# Binder mutations at the active-site face of SixA

## The surface and the starting design

The binder covers the active-site face of the phosphohistidine phosphatase SixA from Cyclobacteriaceae, where a basic, polar pocket meets an exposed aromatic side chain and a small nonpolar patch. The binder is a 70-residue helical miniprotein.

Target sequence: MKQLFLLRHGEAGFSQGSDFQRQLTEKGRENLVRMGKSLDKKLKSVDLMYCSTAQRTMETADLIGKYITIKESMFTKVIYHGDMGDMIALLEKTSSSVDSCLLVGHNPTISLLLAHLSDENYLGLQPGMMAVIDLEISEWKMIGFGTGILKEIIQ

Starting binder sequence: QSFFAGFSPKGRQILDDVYDLDPDGVDRLSPAERRIVERALAILRRSGADSSEARQLIERAEALLKKPTQ

Here is the predicted structure of the unmutated complex.
């Protein structure tokens, strides 16, 4: 069994220059700190994180990394540009030695991925929400439609 | 935050999704993304909202809808 954590970046400011450079708001940071403290007893570590290179997702990853151990990180602009299929392609290539994976990304894409993997109706993750998915697969290459069970949304 | 306060919870989510999707960072839209953006544009136009935030989101939605479908 594999675990996937889908995290939407925290609340970011409305248009201040390029979208790629948008930063978390103070409220977004405060909410992530609060969520991170609640993680301390639920989630100790993840084996691998995939994170978008947008400023708001990198800031989110930095804050969460104070509360959980992230063993390896891969930052890629594919998560910023890509659609749900690009996210699945990334996850499919994950080493079989990885048991837990965190993906830090953007809506609607990350929420479409959640709905697809869990065979659920679209449920838009709010900024800073984390979905916990248990994947009924032995290898990441098997990830696909309906292979996951949504266990919890942490906020 | 005040801009979104004038919309229902479902409306807020749809508009917030479009706010998170950058037309300059996206080359094409999936059918699902296109439906979300179309719903957002319809919500904005029906609301009569005339704030700078509403205009920016309308422009963003219109730019996204010019992208080819995957």
């Amino acid at each position: 069994m594999k675990q996937l954590f889908l995290l939407r970046h925290g609340e970011a400011g409305f248009s201040q220059g390029s979208d790629f450079q948008r930063q978390l708001t103070e409220k977004g940071r405060e909410n992530l700190v609060r969520m991170g403290k609640s993680l301390d007893k639920k989630l100790k570590s993840v084996d691998l994180m995939y994170c978008s290179t947008a400023q708001r997702t990198m800031e989110t990853a930095d804050l969460i990394g104070k509360y959980i151990t992230i063993k390896e990180s891969m930052f890629t602009k594919v998560i910023y540009h890509g659609d749900m299929g690009d996210m699945i392609a990334l996850l499919e290539k994950t080493s079989s030695s990885v048991d837990s994976c965190l993906l830090v990304g953007h809506n609607p894409t990350i929420s479409l991925l959640l709905a697809h993997l869990s065979d659920e109706n679209y449920l838009g993750l709010q900024p800073g929400m984390m979905a916990v998915i248990d994947l009924e697969i032995s290898e990441w290459k098997m990830i696909g439609f309906g292979t996951g069970i949504l266990k919890e949304i942490i906020q | 935050q005040s801009f979104f306060a004038g919309f229902s919870p479902k409306g807020r989510q749809i508009l917030d999704d479009v706010y998170d999707l950058d037309p300059d960072g996206v080359d094409r839209l999936s059918p699902a993304e296109r439906r979300i953006v179309e719903r957002a544009l319809a919500i904005l136009r029906r609301s009569g909202a005339d704030s700078s935030e509403a205009r920016q989101l309308i422009e963003r939605a219109e730019a996204l809808l010019k992208k080819p479908t995957q």

Every structure and every outcome below is computed; nothing here has been measured.

On the target, R8, H9, R22 and R56 line the pocket, with H106 and N107 at its edge. R8 and H9 belong to the Arg-His-Gly motif characteristic of this phosphatase family. Beside the pocket, the loop from E11 to S15 presents F14, while P108 and L112 form the nonpolar patch, near Y80 and H81.

The binder's second helix carries most of the polar contacts. Its D20 forms salt bridges with R8, R22 and R56, D16 pairs with R8, and D17 hydrogen-bonds to N107 and Y122. F3 and F4 on helix 1 and E53, Q56 and L57 on helix 4 surround target F14. L21 and I36 rest against P108, and A32 against L112. R60 pairs with target D19, although binder D22 places a like charge close to that same residue.

Each round applies its mutations to the parent, the best design so far.

## Round 1: G25A

In silico, G25A should raise affinity for the target, and it becomes part of the parent. Position 25 lies in the loop after helix 2. The glycine makes only marginal contact with target Y80 and H81, whereas A25 packs against both. The likely reason is the small nonpolar surface that the added methyl group offers these rings.

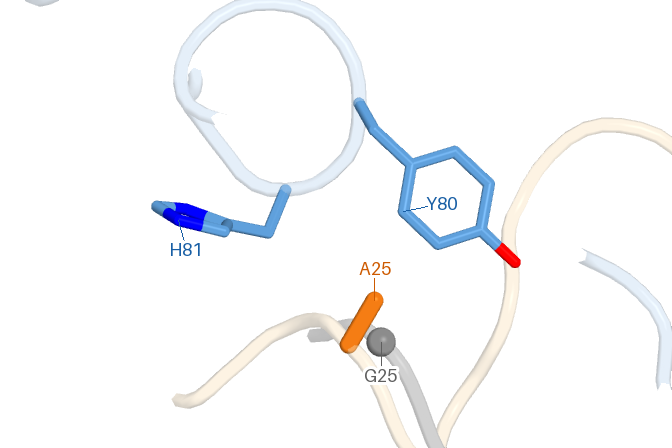
G25A beside target residues Y80 and H81, with the old side chain in gray, the new one in orange and the target's residues in blue. Here and below, any dashes link polar atoms that lie close in one sampled model; the discussion ignores those that don't recur across predictions.

## Round 2: F3I and E53L

Swap in F3I and E53L together and the binder is predicted to end up a weaker binder, so the parent stands. Both positions face target F14 in the parent. I3 loses steady contact with the target, while L53 still packs on F14. Nearby, F4 also leaves F14, Y19 loses its hydrogen bond to the S15 backbone, and D20 loses its salt bridge with R22. Losing an aromatic ring beside F14 may contribute, but the pair does not separate the two effects.

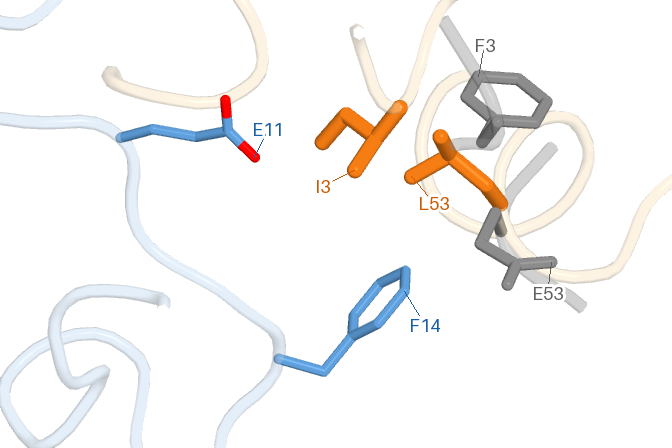
F3I and E53L near target residues E11 and F14.

## Round 3: F3Y, D20Y and L57K

A quick computed pass on F3Y, D20Y and L57K: the combination seems to hurt binding badly, and the parent is kept. In the parent, F3 and L57 pack on F14, while D20 reaches R8, R22 and R56 and hydrogen-bonds to H9 and the N107 backbone. The model cannot place the triple mutant reliably, so its new contacts cannot be read. D20Y removes a negative charge from a basic pocket, a plausible cause, though the other two changes may share the blame.

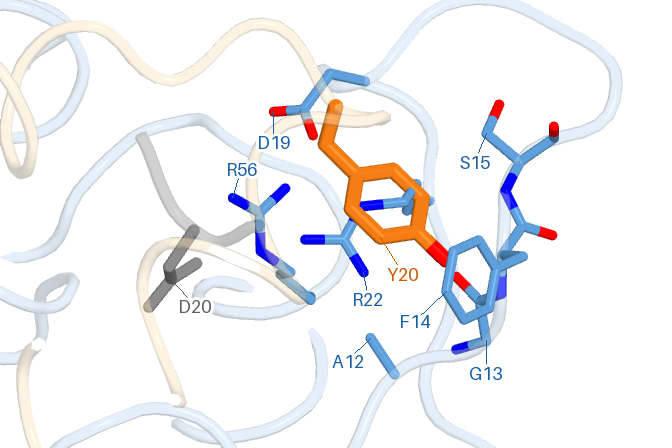
D20Y laid onto the earlier design's pose, with target residues A12, G13, F14, S15, D19, R22 and R56.

## Round 4: E53S

Once E53S is made, the interaction with the target is predicted to be undermined, and the parent is unchanged. This helix 4 residue is now tested alone. S53 still packs on F14, as E53 does, so the direct contact survives. What disappears lies elsewhere: the hydrogen bond from Y19 to the S15 backbone and the salt bridge between D20 and R22. The smaller, uncharged side chain may support this region less well, but the contacts do not show how.

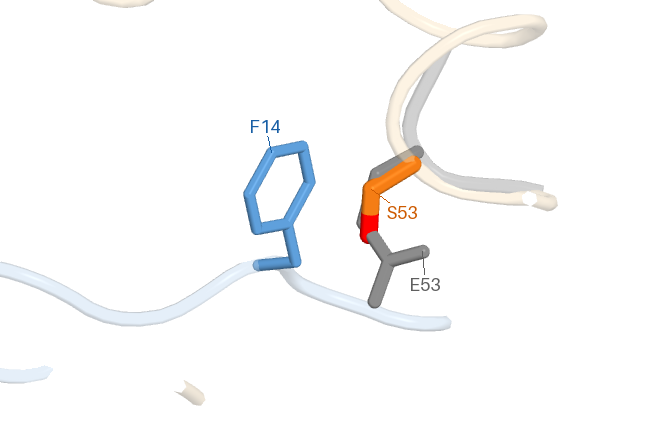
E53S beside target residue F14.

## Round 5: F3L, D17Y and I36F

In silico, F3L, D17Y and I36F together should lower affinity for the target by a large margin; none is carried forward. The parent has F3 against F14, D17 hydrogen-bonded to N107 and Y122 and packed on N107 and P108, and I36 against P108. With all three changed, no trustworthy placement emerges. Two nonpolar contacts and one acidic, hydrogen-bonding position are altered at once, so the cause stays unassigned.

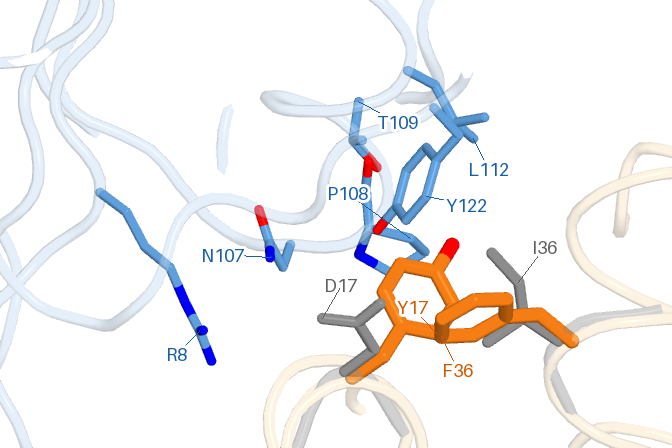
D17Y and I36F laid onto the earlier design's pose, with target residues R8, N107, P108, T109, L112 and Y122.

## Round 6: F3R

Swap in F3R and the modelled result is a weaker binder, leaving the parent in place. R3 does find new partners, a salt bridge with E11 and a hydrogen bond to the A12 backbone. In exchange, F3 no longer covers F14, F4 also loses its F14 contact, and the Y19 bond to the S15 backbone and the D20 salt bridge with R22 both vanish. The inference is that aromatic cover on F14 is worth more here than an added charge pair at the edge.

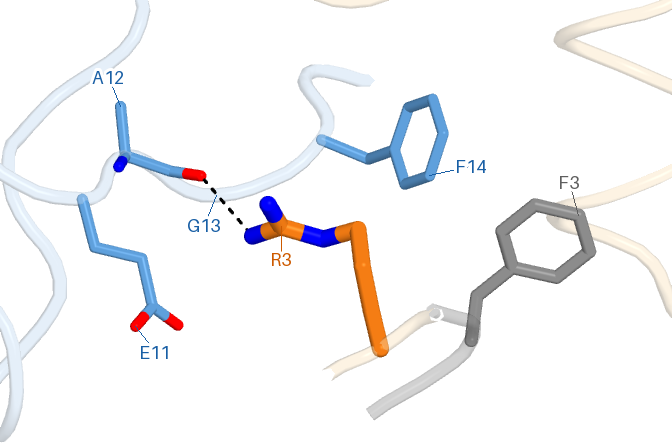
F3R with target residues E11, A12, G13 and F14.

## Round 7: Y19Q and E33T

A quick pass on Y19Q and E33T: by prediction, the pair seems to help binding, and both mutations join the parent. Q19 keeps its packing on F14 and its backbone hydrogen bond to R22, but gives up the tyrosine's packing on R22 and its side-chain bond to the S15 backbone. On helix 3, E33 has only marginal contact with D83, P108, T109 and L112; T33 stays near P108 and L112 alone. Taking a negative charge away from D83 may help, but the contact list does not clearly explain the gain.

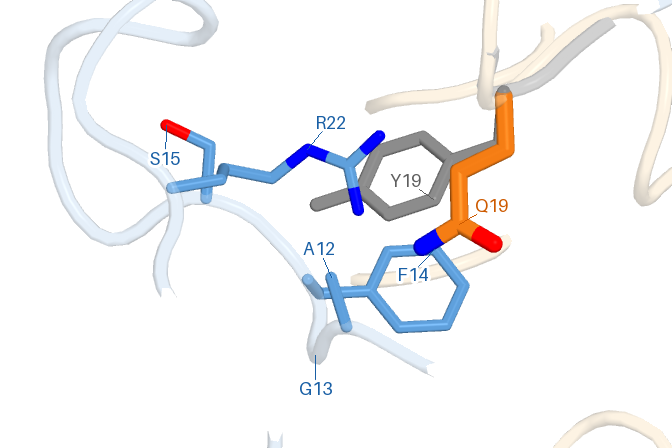
Y19Q with target residues A12, G13, F14, S15 and R22.

## Round 8: D20N and Q70L

Once D20N and Q70L are made, the interaction with the target is expected to be severely undermined, so the parent keeps D20 and Q70. N20 still hydrogen-bonds to H9, R22 and R56, but every salt bridge at this position is gone. At the chain's end, L70 loses Q70's hydrogen bond to D83, while Q19 gains packing on R22. Asparagine is close to aspartate in size but uncharged, which suggests that the charge matters. The share owed to Q70L is unknown.

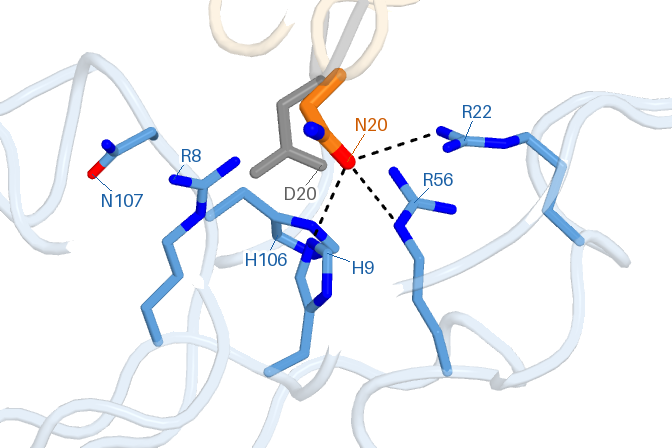
D20N with target residues R8, H9, R22, R56, H106 and N107.

## Round 9: D20L, D22V and R60N

In silico, D20L, D22V and R60N should lower affinity for the target greatly, and the parent is retained. D20 anchors the basic pocket, D22 hydrogen-bonds to Y80 despite sitting close to the like-charged D19, and R60 forms a salt bridge with D19. The triple mutant has no dependable predicted pose. It gives up three charged side chains together, a likely source of the loss, though not one that can be divided among them.

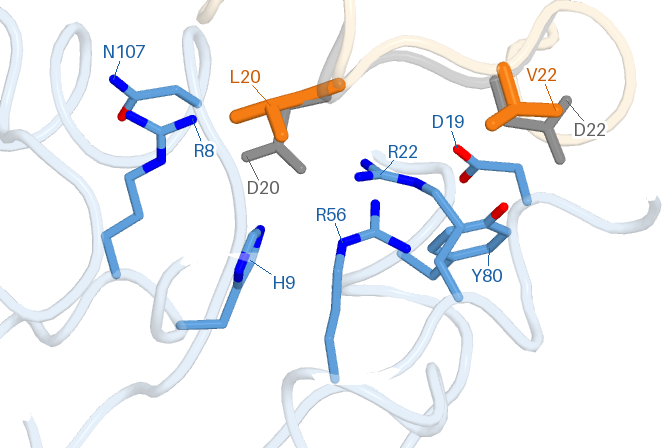
D20L and D22V laid onto the earlier design's pose, with target residues R8, H9, D19, R22, R56, Y80 and N107.

## Round 10: E53P and L57H

Swap in E53P and L57H and the binder is predicted to end up a far weaker binder; the parent does not change. Both parent residues pack on F14 from helix 4, and neither replacement holds a steady contact. F3 and F4 lose F14 as well, and D17 leaves P108, while I36 gains contact with L112. Proline fits poorly within a helix, which may disturb this whole side, but L57H could also contribute.

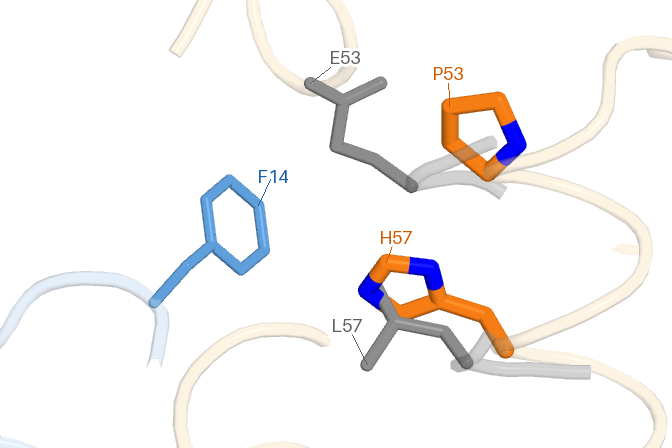
E53P and L57H beside target residue F14.

## Round 11: D20E and L21V

A quick pass on D20E and L21V: the pair seems to hurt binding in the model, and the parent holds. E20 keeps salt bridges with R8 and R56 and a hydrogen bond to H9, but loses the R22 salt bridge and the bond to the N107 backbone. V21 still packs on P108. Q19's backbone bond to R22 and A25's contact with H81 also go. Glutamate retains the charge on a longer side chain, so length may matter in this pocket, with L21V as a possible contributor.

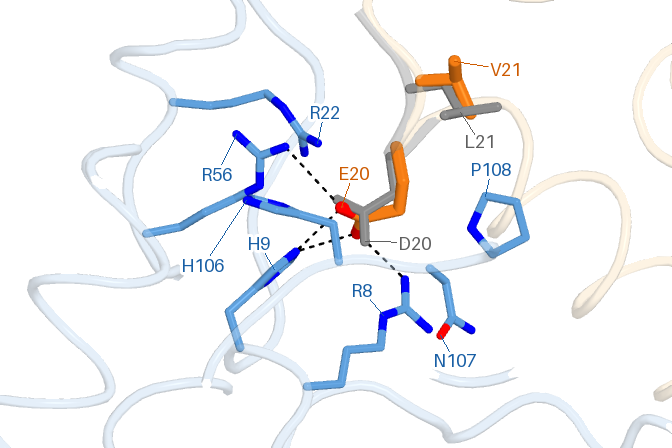
D20E and L21V with target residues R8, H9, R22, R56, H106, N107 and P108.

## Round 12: Q1S and L21I

Once Q1S and L21I are made, the interaction with the target is predicted to be strengthened, and both enter the parent. Neither Q1 nor S1 has a steady target contact in this comparison. I21 packs on P108 just as L21 does, and A25 loses its contact with H81. Isoleucine keeps the nonpolar character suited to proline, but the contacts do not account for the improvement.

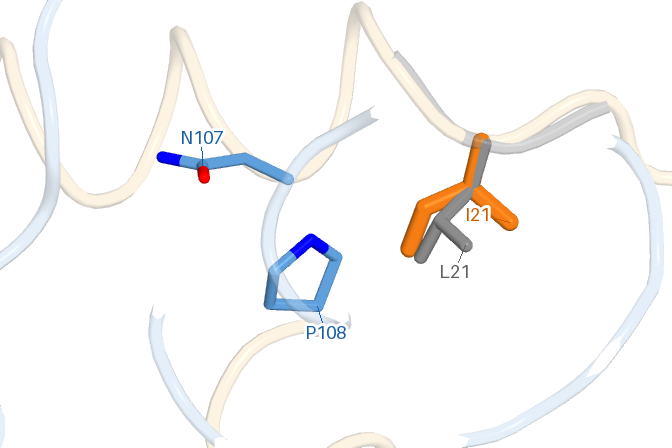
L21I with target residues N107 and P108.

## Round 13: F4V and A25V

In silico, F4V and A25V should lower affinity for the target substantially, so F4 and A25 remain in the parent. V25 packs on both Y80 and H81, one more residue than A25 reaches in this parent. V4, however, loses F4's contact with F14, and Q56 loses its hydrogen bond to the S15 backbone. The missing aromatic ring at F14 is the likelier problem, although A25V is not tested alone.

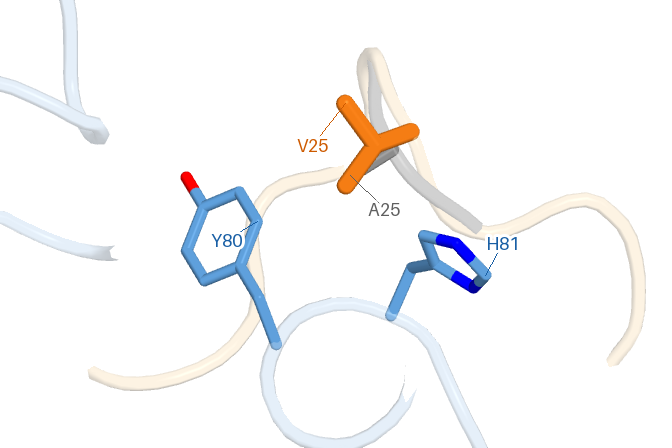
A25V with target residues Y80 and H81.

## Round 14: D20A

Swap in D20A and the computed outcome is a far weaker binder, with the parent again retained. This single change removes the side chain that bridges to R8, R22 and R56 and hydrogen-bonds to H9 and the N107 backbone. The mutant has no reliable modelled pose. Alanine can offer neither charge nor side-chain hydrogen bonds, which probably leaves the basic pocket unsatisfied.

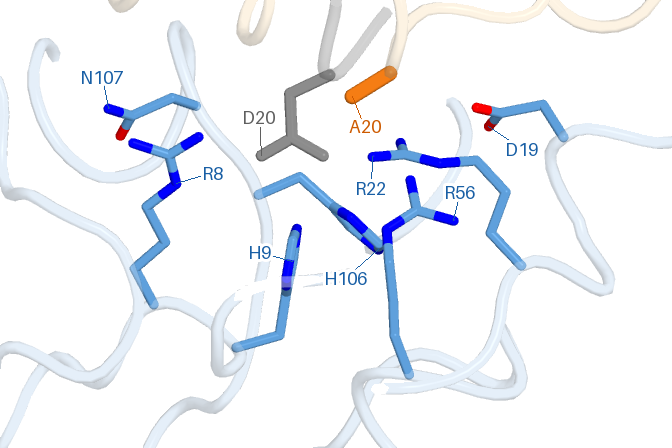
D20A with target residues R8, H9, D19, R22, R56, H106 and N107.

## Round 15: D16S, R39Q and Q56E

A quick pass on D16S, R39Q and Q56E: together they seem to help binding, as predicted, and all three are added to the parent. S16 replaces a salt bridge with hydrogen bonds to R8 from both its backbone and its side chain, while D17 gains a salt bridge with R8 and loses packing on P108. E56 packs on F14 in place of Q56's bond to the S15 backbone. Q13 gains a bond to the L125 backbone, and Q19 packs on R22. Position 39 touches nothing on the target before or after. With R8 still paired to an acid, losing D16 may cost little, but no single mutation can take the credit.

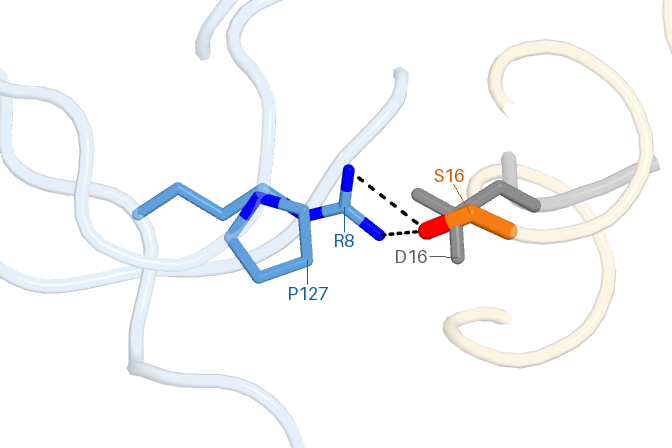
D16S with target residues R8 and P127.

## Round 16: D17H

Once D17H is made, the interaction with the target is predicted to be heavily undermined, and the parent keeps D17. That aspartate now forms a salt bridge with R8, hydrogen-bonds to N107 and Y122, and packs on N107. The histidine variant has no dependable pose. Histidine cannot supply the negative charge that pairs with R8, a probable reason for the loss.

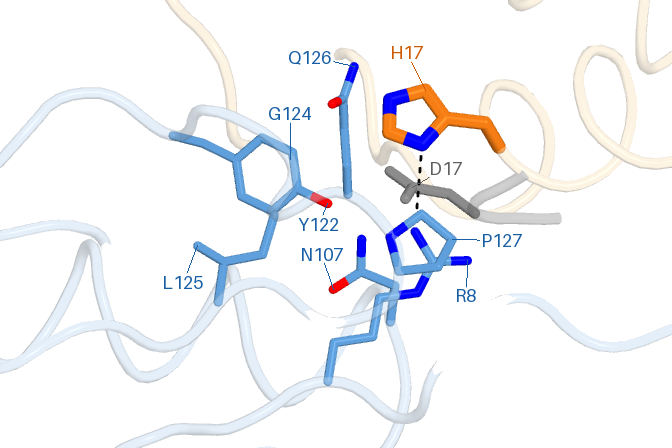
D17H with target residues R8, N107, Y122, G124, L125, Q126 and P127.

## The final design

The best design is the parent from round 15. It carries Q1S, D16S, Y19Q, L21I, G25A, E33T, R39Q and Q56E, and is predicted to bind far better than the starting design.

Final binder sequence: SSFFAGFSPKGRQILSDVQDIDPDAVDRLSPATRRIVEQALAILRRSGADSSEARELIERAEALLKKPTQ

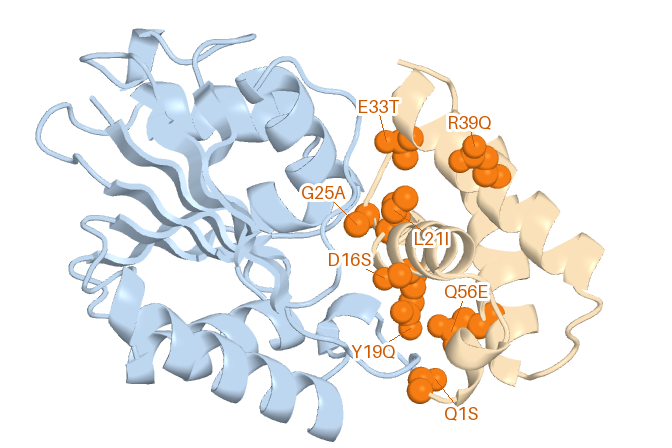
The whole final complex, with the target in pale blue, the binder in pale orange and the side chains that differ from the start as orange spheres.

## What this target wants from a binder

The predictions favor an acidic anchor in the basic pocket. Aspartate at position 20 is the clearest case: alanine alone is far worse, and asparagine, glutamate, leucine and tyrosine all lose in combinations. Position 17 also favors aspartate, since histidine alone is far worse. Position 16 is more tolerant, as serine is accepted alongside two other changes.

Target F14 favors aromatic cover. Keeping phenylalanine at position 3 is supported by the loss with arginine alone; at position 4 the case is suggestive, because valine is tested only with A25V. On helix 4, E53 is preferred over serine, while L57 is a sensible nonpolar choice that no single mutation tests.

Around P108 and L112, modest nonpolar side chains fit the modelled surface, with isoleucine at 21 and 36 and alanine at 32. Alanine at 25 is favored over glycine beside Y80. Keeping R60 opposite D19 and Q70 near D83 is reasonable, but their replacements appear only in combinations.

What the predictions advise against is removing the acids at 17 and 20, trading the F14-facing phenylalanine at 3 for a charge, or putting proline into helix 4.